# Editing a nanobody against a phage tail terminator protein

The target is a phage tail terminator protein from Zoogloea sp.

Target sequence: MIPDLPSVVTARLRAECAVLRDVGSAAGLDAVEDHLAAVPAAYVIPLAERPTEPPTAAQFSQLVDVAVGVVVVVSNASAYGERDISELVAVRRAVFAALLSWVPEGCLQGFAFGGGCLIKLSNNLLWWQDDFVTNYQEVL

Starting nanobody, numbered sequentially: EVQLVESGGGLVQAGGSLRLFCAASGFTVSSSDMAWLRQAPGKRREWVALIDSDGFISYADSVKDRFTISRDNAKNTVSLQMNSLKPEDTAIYFCARPLGIFSMLWGQGTQVTVSS

Here is the predicted structure of the unmutated complex.
């Protein structure tokens, strides 16, 4: 069974991250930009799936790695020209606390951190993406 | 050749302290995301501490305020200071570096045993 992982992660972040004013899922980064309503916000996007072991002749299932991106958006306004990242740090800590080692419904292992990067700085907003990886068993 | 080698594990009494080290070769820890994870017998591997390439630090709730991750850029190492150790901290501790979305570099692990 293929889990609806973006929806599962979205629900987890809504339940666990009181700091977030908005949490949602989207098909990709462009869709997030179209629907941004409030900050600080987090949006879950699907990134990739990859089979990690071949099925055996006696098995009708396959282990699949799956990755989601969590795009956090925070205010980037600084009255004095220096970027204040304290809100970004607080939001990322809440997301990490909610997701790392947590086993989503339908998955076999807890999320691992897959890396993060700045997406953009625009319109007094900072966009940061952290990637999270888990796996599930697909029946073939 | 890229590798991670953990050290500093051992047997310690509850309430004690231990410092783990992770020596990196083939890349620079100061420009890398680095993590400590652990695996207790019969349990899934779990995240313990992370320090990213920008200096962001995060801990699992179960170790927060007891463990401290740090980097030594001159020695190209990451360390984990573990204070107020509890029997439930008994595990094999791994140093790890994400290499890509589905790729992780792991060390061999170092055993930590906390006796009651």
């Amino acid at each position: 069974m293929i889990p609806d992982l973006p929806s599962v992660v979205t629900a987890r972040l809504r339940a666990e991250c009181a700091v977030l004013r908005d949490v949602g899922s989207a098909a990709g980064l462009d869709a997030v930009e179209d629907h941004l309503a409030a900050v600080p916000a987090a949006y879950v996007i699907p990134l990739a799936e990859r089979p990690t072991e071949p099925p055996t002749a006696a098995q009708f299932s396959q282990l699949v790695d799956v990755a989601v991106g969590v795009v956090v958006v925070v205010s980037n306004a600084s009255a004095y020209g220096e970027r204040d990242i304290s809100e970004l740090v607080a939001v990322r800590r809440a997301v990490f606390a909610a997701l790392l080692s947590w086993v989503p419904e339908g998955c076999l292992q807890g999320f691992a951190f897959g890396g993060g990067c700045l997406i953009k700085l625009s319109n007094n907003l900072l966009w940061w993406q952290d990637d999270f990886v888990t796996n599930y068993q697909e029946v073939l | 050749e890229v590798q991670l080698v953990e050290s500093g594990g051992g047997l310690v009494q509850a309430g004690g302290s231990l410092r783990l080290f992770c020596a990196a070769s083939g890349f620079t820890v100061s420009s890398s995301d680095m993590a400590w994870l652990r695996q207790a017998p019969g349990k899934r591997r779990e995240w313990v501490a992370l320090i990213d390439s920008d200096g962001f630090i995060s801990y699992a709730d179960s170790v927060k305020d007891r463990f401290t991750i740090s980097r030594d850029n001159a020695k190209n190492t990451v360390s984990l200071q573990m204070n107020s150790l509890k029997p439930e901290d008994t595990a094999i501790y791994f140093c790890a570096r994400p290499l890509g979305i589905f790729s992780m570099l792991w060390g061999q692990g170092t055993q930590v045993t906390v006796s009651s």

All structures here are predictions, and every change in binding is computed from them rather than measured.

## F56→L + I57→T

The first mutant changes two neighbours in the binder's CDR2. F56 lies against V89, R92, R93 and F96 on a target helix, while the backbone of I57 hydrogen-bonds to target R93. The pair ranks far worse than the starting design, which remains the template for further edits. No reliable bound arrangement emerges. Leucine may cover the helix less well than an aromatic ring, but the two edits cannot be separated.

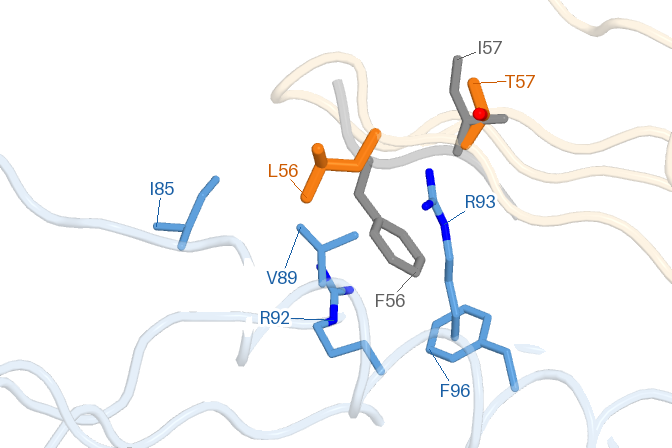
F56→L + I57→T laid onto the template's pose near target V89, R92, R93 and F96, with old side chains gray, new ones orange and target residues blue. Here and below, any dashes link polar atoms that lie close in one sampled model; the text follows the consensus of the predictions, so the two can differ.

## D52→Q

Binder D52, in CDR2, forms a salt bridge with target R92. Glutamine here is predicted to diminish binding. The mutant cannot be placed on the target with confidence, plausibly because a neutral amide is a poor substitute for a carboxylate beside arginine.

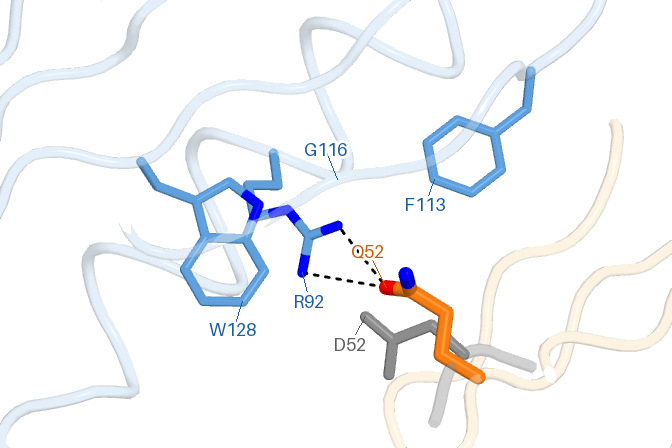
D52→Q with target R92, F113 and W128.

## S58→A

In CDR2, binder S58 rests against the ring of target F96. The alanine mutant scores above the template and takes its place. A58 keeps the same contact, and the likely benefit is that a small nonpolar side chain meets the ring with no hydroxyl to strip of water.

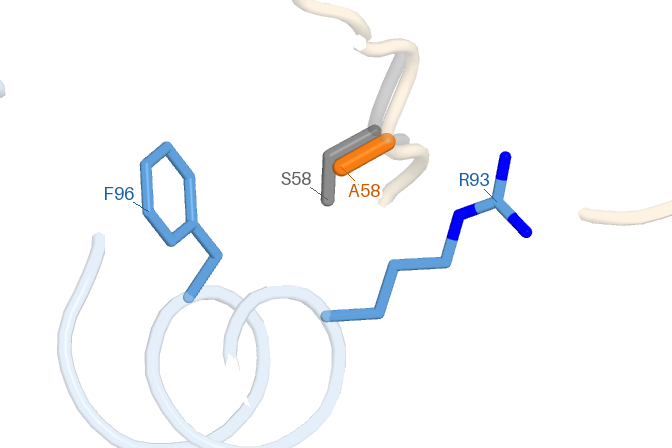
S58→A beside target R93 and F96.

## I101→V

Binder I101, in CDR3, contacts L47 and A67 on the target's strands. Shortening it to valine ranks worse. V101 only grazes target A67, G114, D131 and V133, which suggests that isoleucine's extra carbon is needed to sit snugly on this surface.

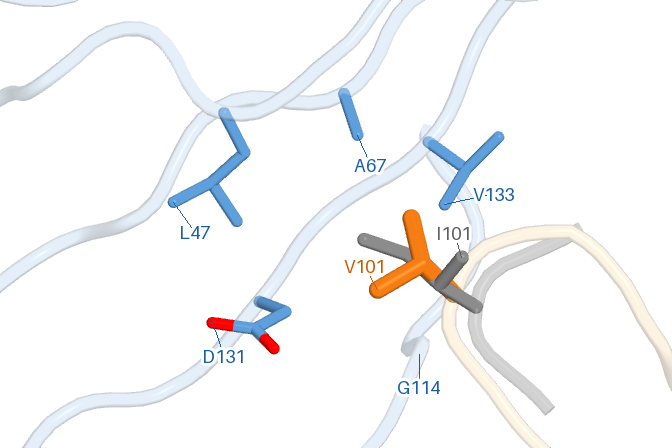
I101→V among target L47, A67, D131 and V133.

## D33→L

Binder D33, in CDR1, lies against target F113. With leucine in its place, the mutant scores far below the template. L33 still meets F113, and the binder's framework residue W47 adds contacts with target A112 and F113. A hydrophobic side chain beside an aromatic ring looks reasonable, and these contacts do not explain the drop.

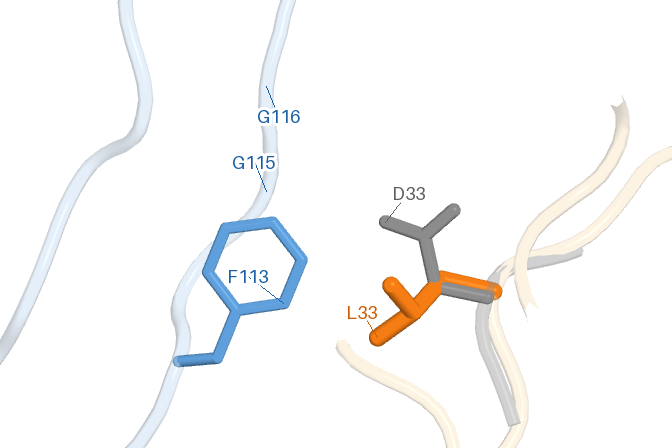
D33→L near target F113, G115 and G116.

## P98→H

Binder P98, in CDR3, only brushes target F113 and G114. The histidine mutant ranks worse. H98 leans on F113 and hydrogen-bonds to its backbone, and binder I101 picks up target D131. However, binder D33 loses target F113, and binder F102 loses target E49. Accommodating the imidazole may cost its neighbours more than the new bond returns.

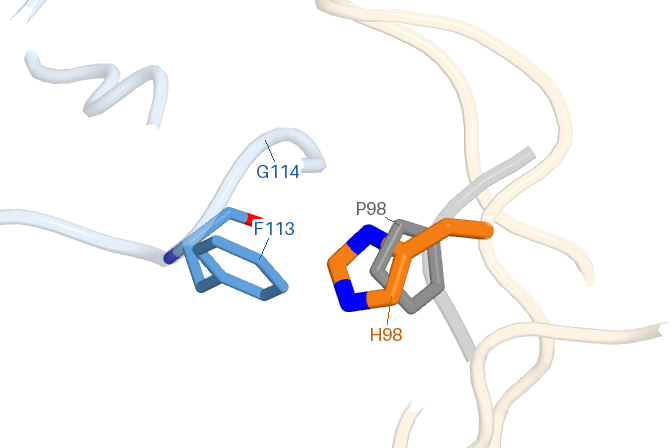
P98→H beside target F113 and G114.

## I101→D

This edit puts aspartate where binder I101 touches target L47 and A67. It is predicted to diminish binding sharply, and no dependable complex is found. A carboxylate probably suits this nonpolar patch poorly, and nearby target D131 could repel it.

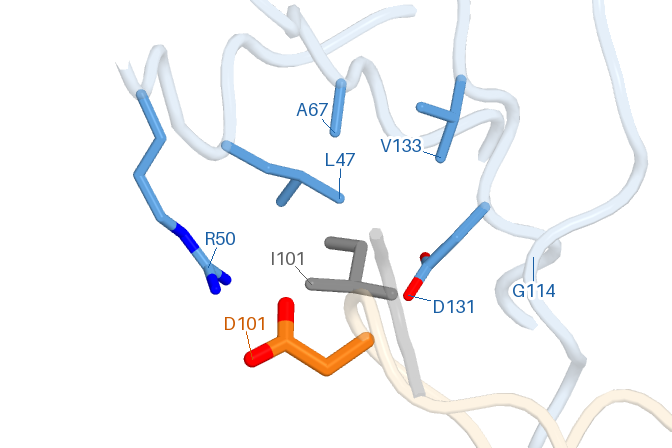
I101→D with target L47, R50, A67 and D131.

## D54→S

Binder D54, in CDR2, makes only glancing contact with target W128. Serine is predicted to boost binding, so it joins A58 in the template. S54 lightly touches target R92, and binder P98 now settles against target G114. Dropping a charge that has no salt bridge may help, though such small contact changes leave the cause unclear.

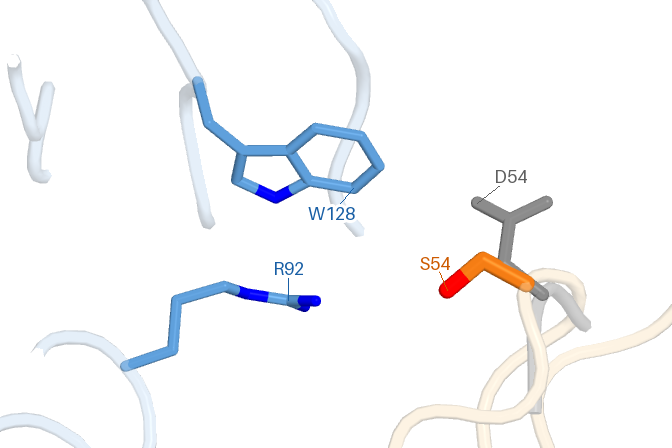
D54→S near target R92 and W128.

## F56→D

Aspartate replaces binder F56, whose ring spans target V89, R92, R93 and F96. The mutant ranks far worse, with no trustworthy pose. Although the arginines might seem to invite an acid, this part of the helix appears to prefer a broad ring that can cover both their long side chains and their hydrophobic neighbours.

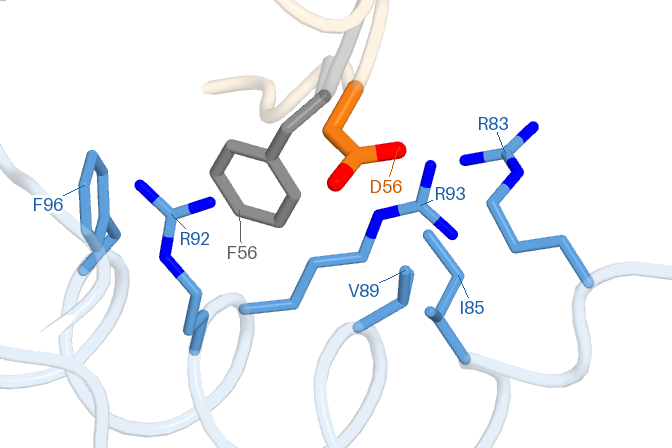
F56→D overlaid on the template's pose, with target V89, R92, R93 and F96.

## F102→V

Binder F102, in CDR3, reaches across the target's strands, touching A48, E49, R50, D65, V66, A67 and V133, and its backbone hydrogen-bonds to R50. The valine mutant scores far below the template. Its position on the target is uncertain. Valine is still hydrophobic but is probably too short to fill the space the ring occupies.

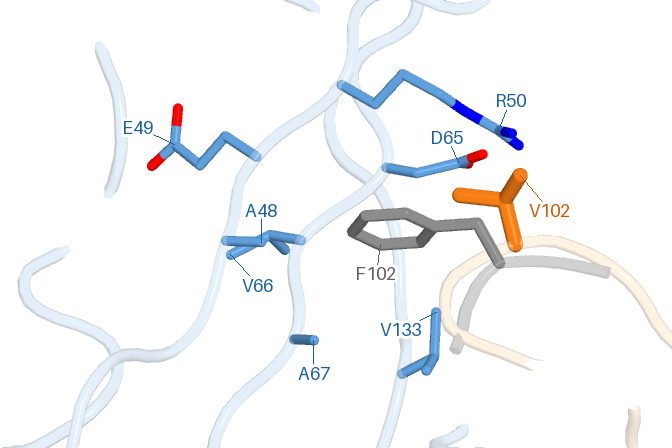
F102→V laid onto the template's pose, with target E49, R50, D65 and V133.

## A58→I

Binder A58, which touches target F96, becomes isoleucine. The edit is predicted to diminish binding greatly. I58 reaches target R93 as well as F96, while binder W47 loses F96 and gains a hydrogen bond to the backbone of target L100. The branched side chain may act as a wedge where the two proteins otherwise approach closely.

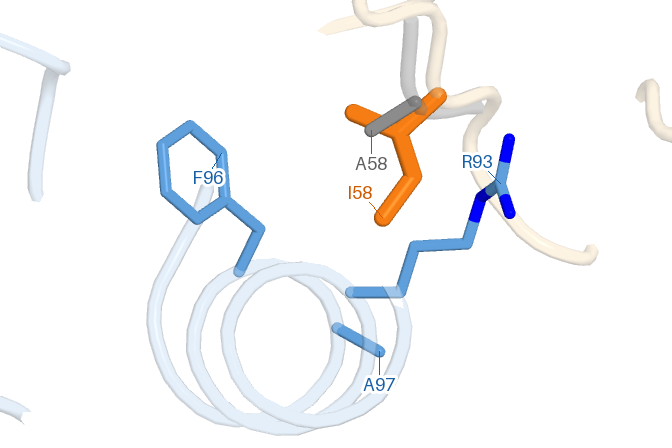
A58→I beside target R93, F96 and A97.

## I101→R + M104→Q

Both edits fall in the binder's CDR3, where I101 contacts target L47 and A67 and M104 skims target A112 and F113. Together they rank far worse. R101 keeps the old contacts and forms a salt bridge with target D131, Q104 hydrogen-bonds to the backbone of target F113, and binder R44 to that of target L108. The contacts alone do not account for the loss. Burying polar groups may cost more than these bonds repay, but neither edit can be singled out.

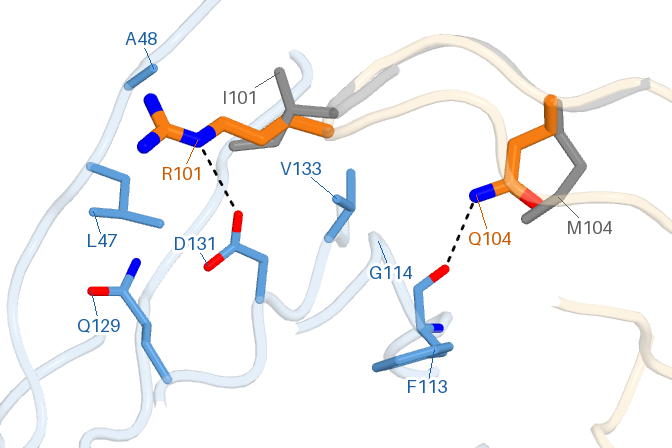
I101→R + M104→Q with target L47, F113, D131 and V133.

## D33→E

Glutamate keeps the charge of binder D33, which sits against target F113, and adds a methylene. This mutant scores far below the template. E33 touches target F113 and G115, while binder W47 loses target F96. Since the charge is unchanged, the position seems sensitive to side-chain size or shape.

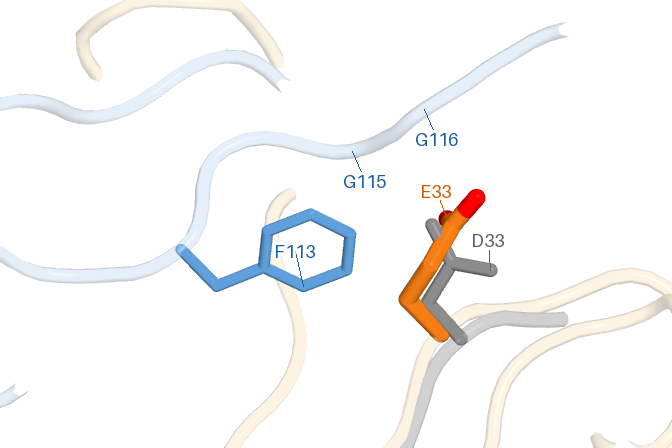
D33→E near target F113, G115 and G116.

## F102→D

Aspartate takes the place of binder F102, the ring lying across target A48 to R50, D65 to A67, and V133. The mutant ranks far worse and yields no convincing complex. The likely problem is the loss of broad ring contact, perhaps compounded by placing an acid near target E49 and D65.

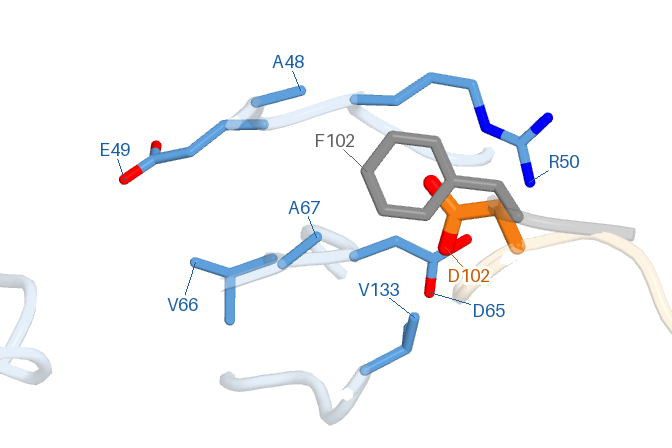
F102→D superposed on the template's pose, with target E49, R50, D65 and A67.

## F56→Q + I57→A

Binder F56 covers target V89, R92, R93 and F96, and binder I57 holds R93 through a backbone hydrogen bond. Changing them to glutamine and alanine is predicted to diminish binding severely. The bound geometry is unresolved. Alanine could in principle keep a backbone bond, so the missing ring is the likelier cause, although this pair does not isolate it.

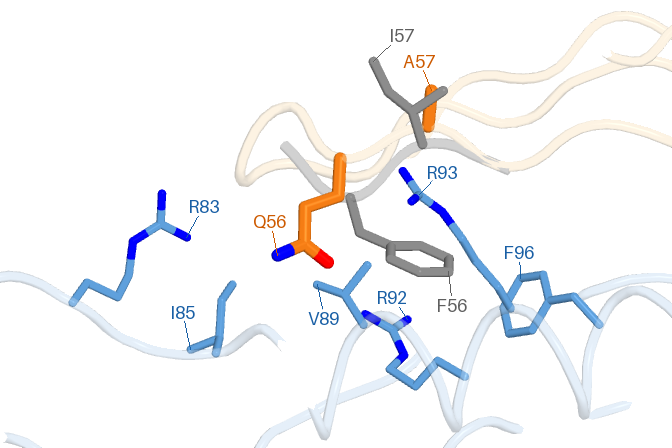
F56→Q + I57→A laid onto the template's pose, with target V89, R92, R93 and F96.

## D33→N + A58→G

In the template, binder D33 meets target F113 and binder A58 meets target F96. The mutant with asparagine and glycine ranks far worse. N33 only skims target F113 and G115, and G58 has no lasting contact. Binder W47 trades target F96 for A112, F113 and a hydrogen bond to the F111 backbone, while binder P98 loses target G114. Removing the methyl against F96 may be costly, but either edit could contribute.

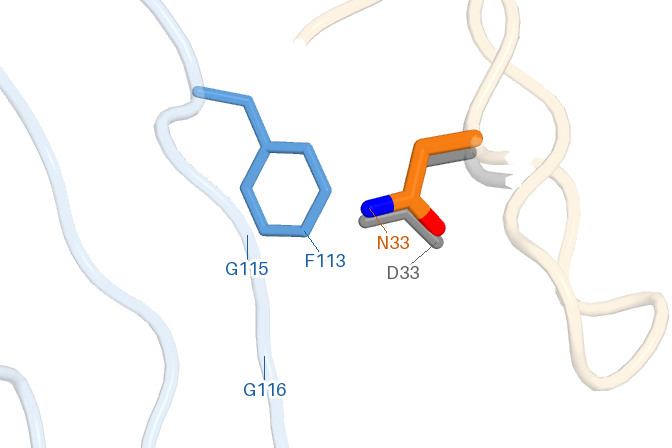
D33→N near target F113, G115 and G116.

## D33→N + P98→I

Binder D33, against target F113, becomes asparagine, and binder P98, against target G114, becomes isoleucine. The mutant scores above the template, and both edits are kept. I98 contacts both F113 and G114, while N33 lightly touches F113 and G115. Binder R44 gains a hydrogen bond to the backbone of target L108, binder I101 exchanges target L47 for V133, and binder W47 loses target F96. Isoleucine may give better nonpolar cover of F113, though neither edit is tested alone.

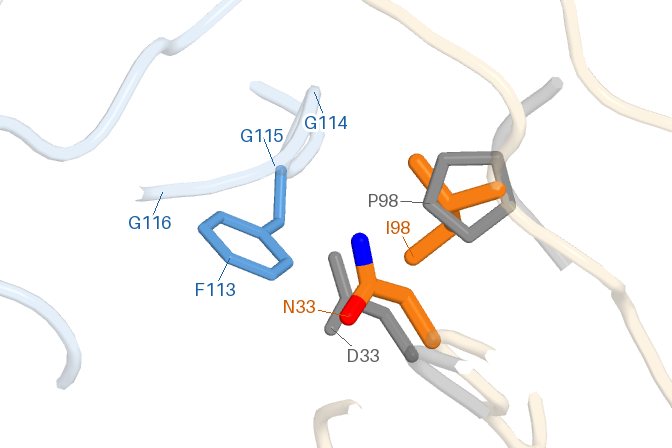
D33→N + P98→I beside target F113, G114, G115 and G116.

## The resulting design

The best design carries D33→N + D54→S + S58→A + P98→I. It ranks far better than the starting nanobody, and its interface is predicted with moderate confidence.

Final sequence: EVQLVESGGGLVQAGGSLRLFCAASGFTVSSSNMAWLRQAPGKRREWVALIDSSGFIAYADSVKDRFTISRDNAKNTVSLQMNSLKPEDTAIYFCARILGIFSMLWGQGTQVTVSS

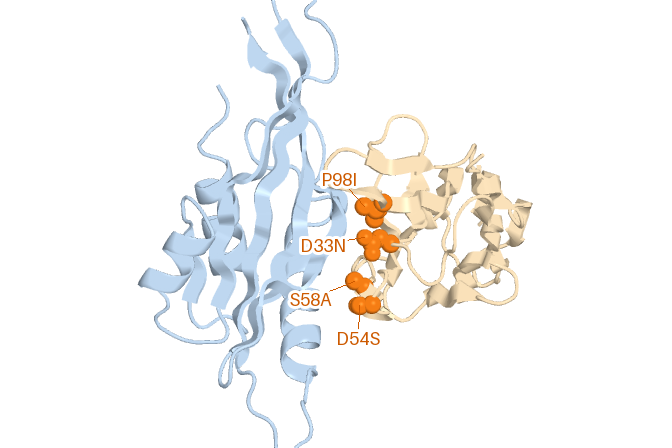
The whole final complex, with the target pale blue, the binder pale orange and side chains that differ from the start as orange spheres.

## What the predictions favor

The predictions favor a binder with aromatic anchors on two surfaces: F56 on the target helix around V89, R92, R93 and F96, and F102 on the target strands around R50, A67 and V133. Every mutant lacking either ring ranks far worse. The binder's framework also contributes in the model, with W47 against target L100, A112 and F113 and R44 against target V103, though neither is edited.

Around the anchors, close fit seems to matter. In the binder's CDR2, the preferred residues are aspartate at 52 to pair with target R92, serine rather than aspartate at 54, and alanine at 58 against target F96. In CDR3, isoleucine is the best residue tried at 101. Near target F113, the favored combination is binder I98 with N33.

The predictions argue against acids at binder positions 56, 101 and 102, shortening 101 or 102 to valine, bulk at 58, histidine at 98, and leucine or glutamate at 33. Added hydrogen bonds and salt bridges are an unreliable guide, since several mutants gain them and still rank worse. This target appears to reward intact aromatic anchors supported by side chains sized to the available space.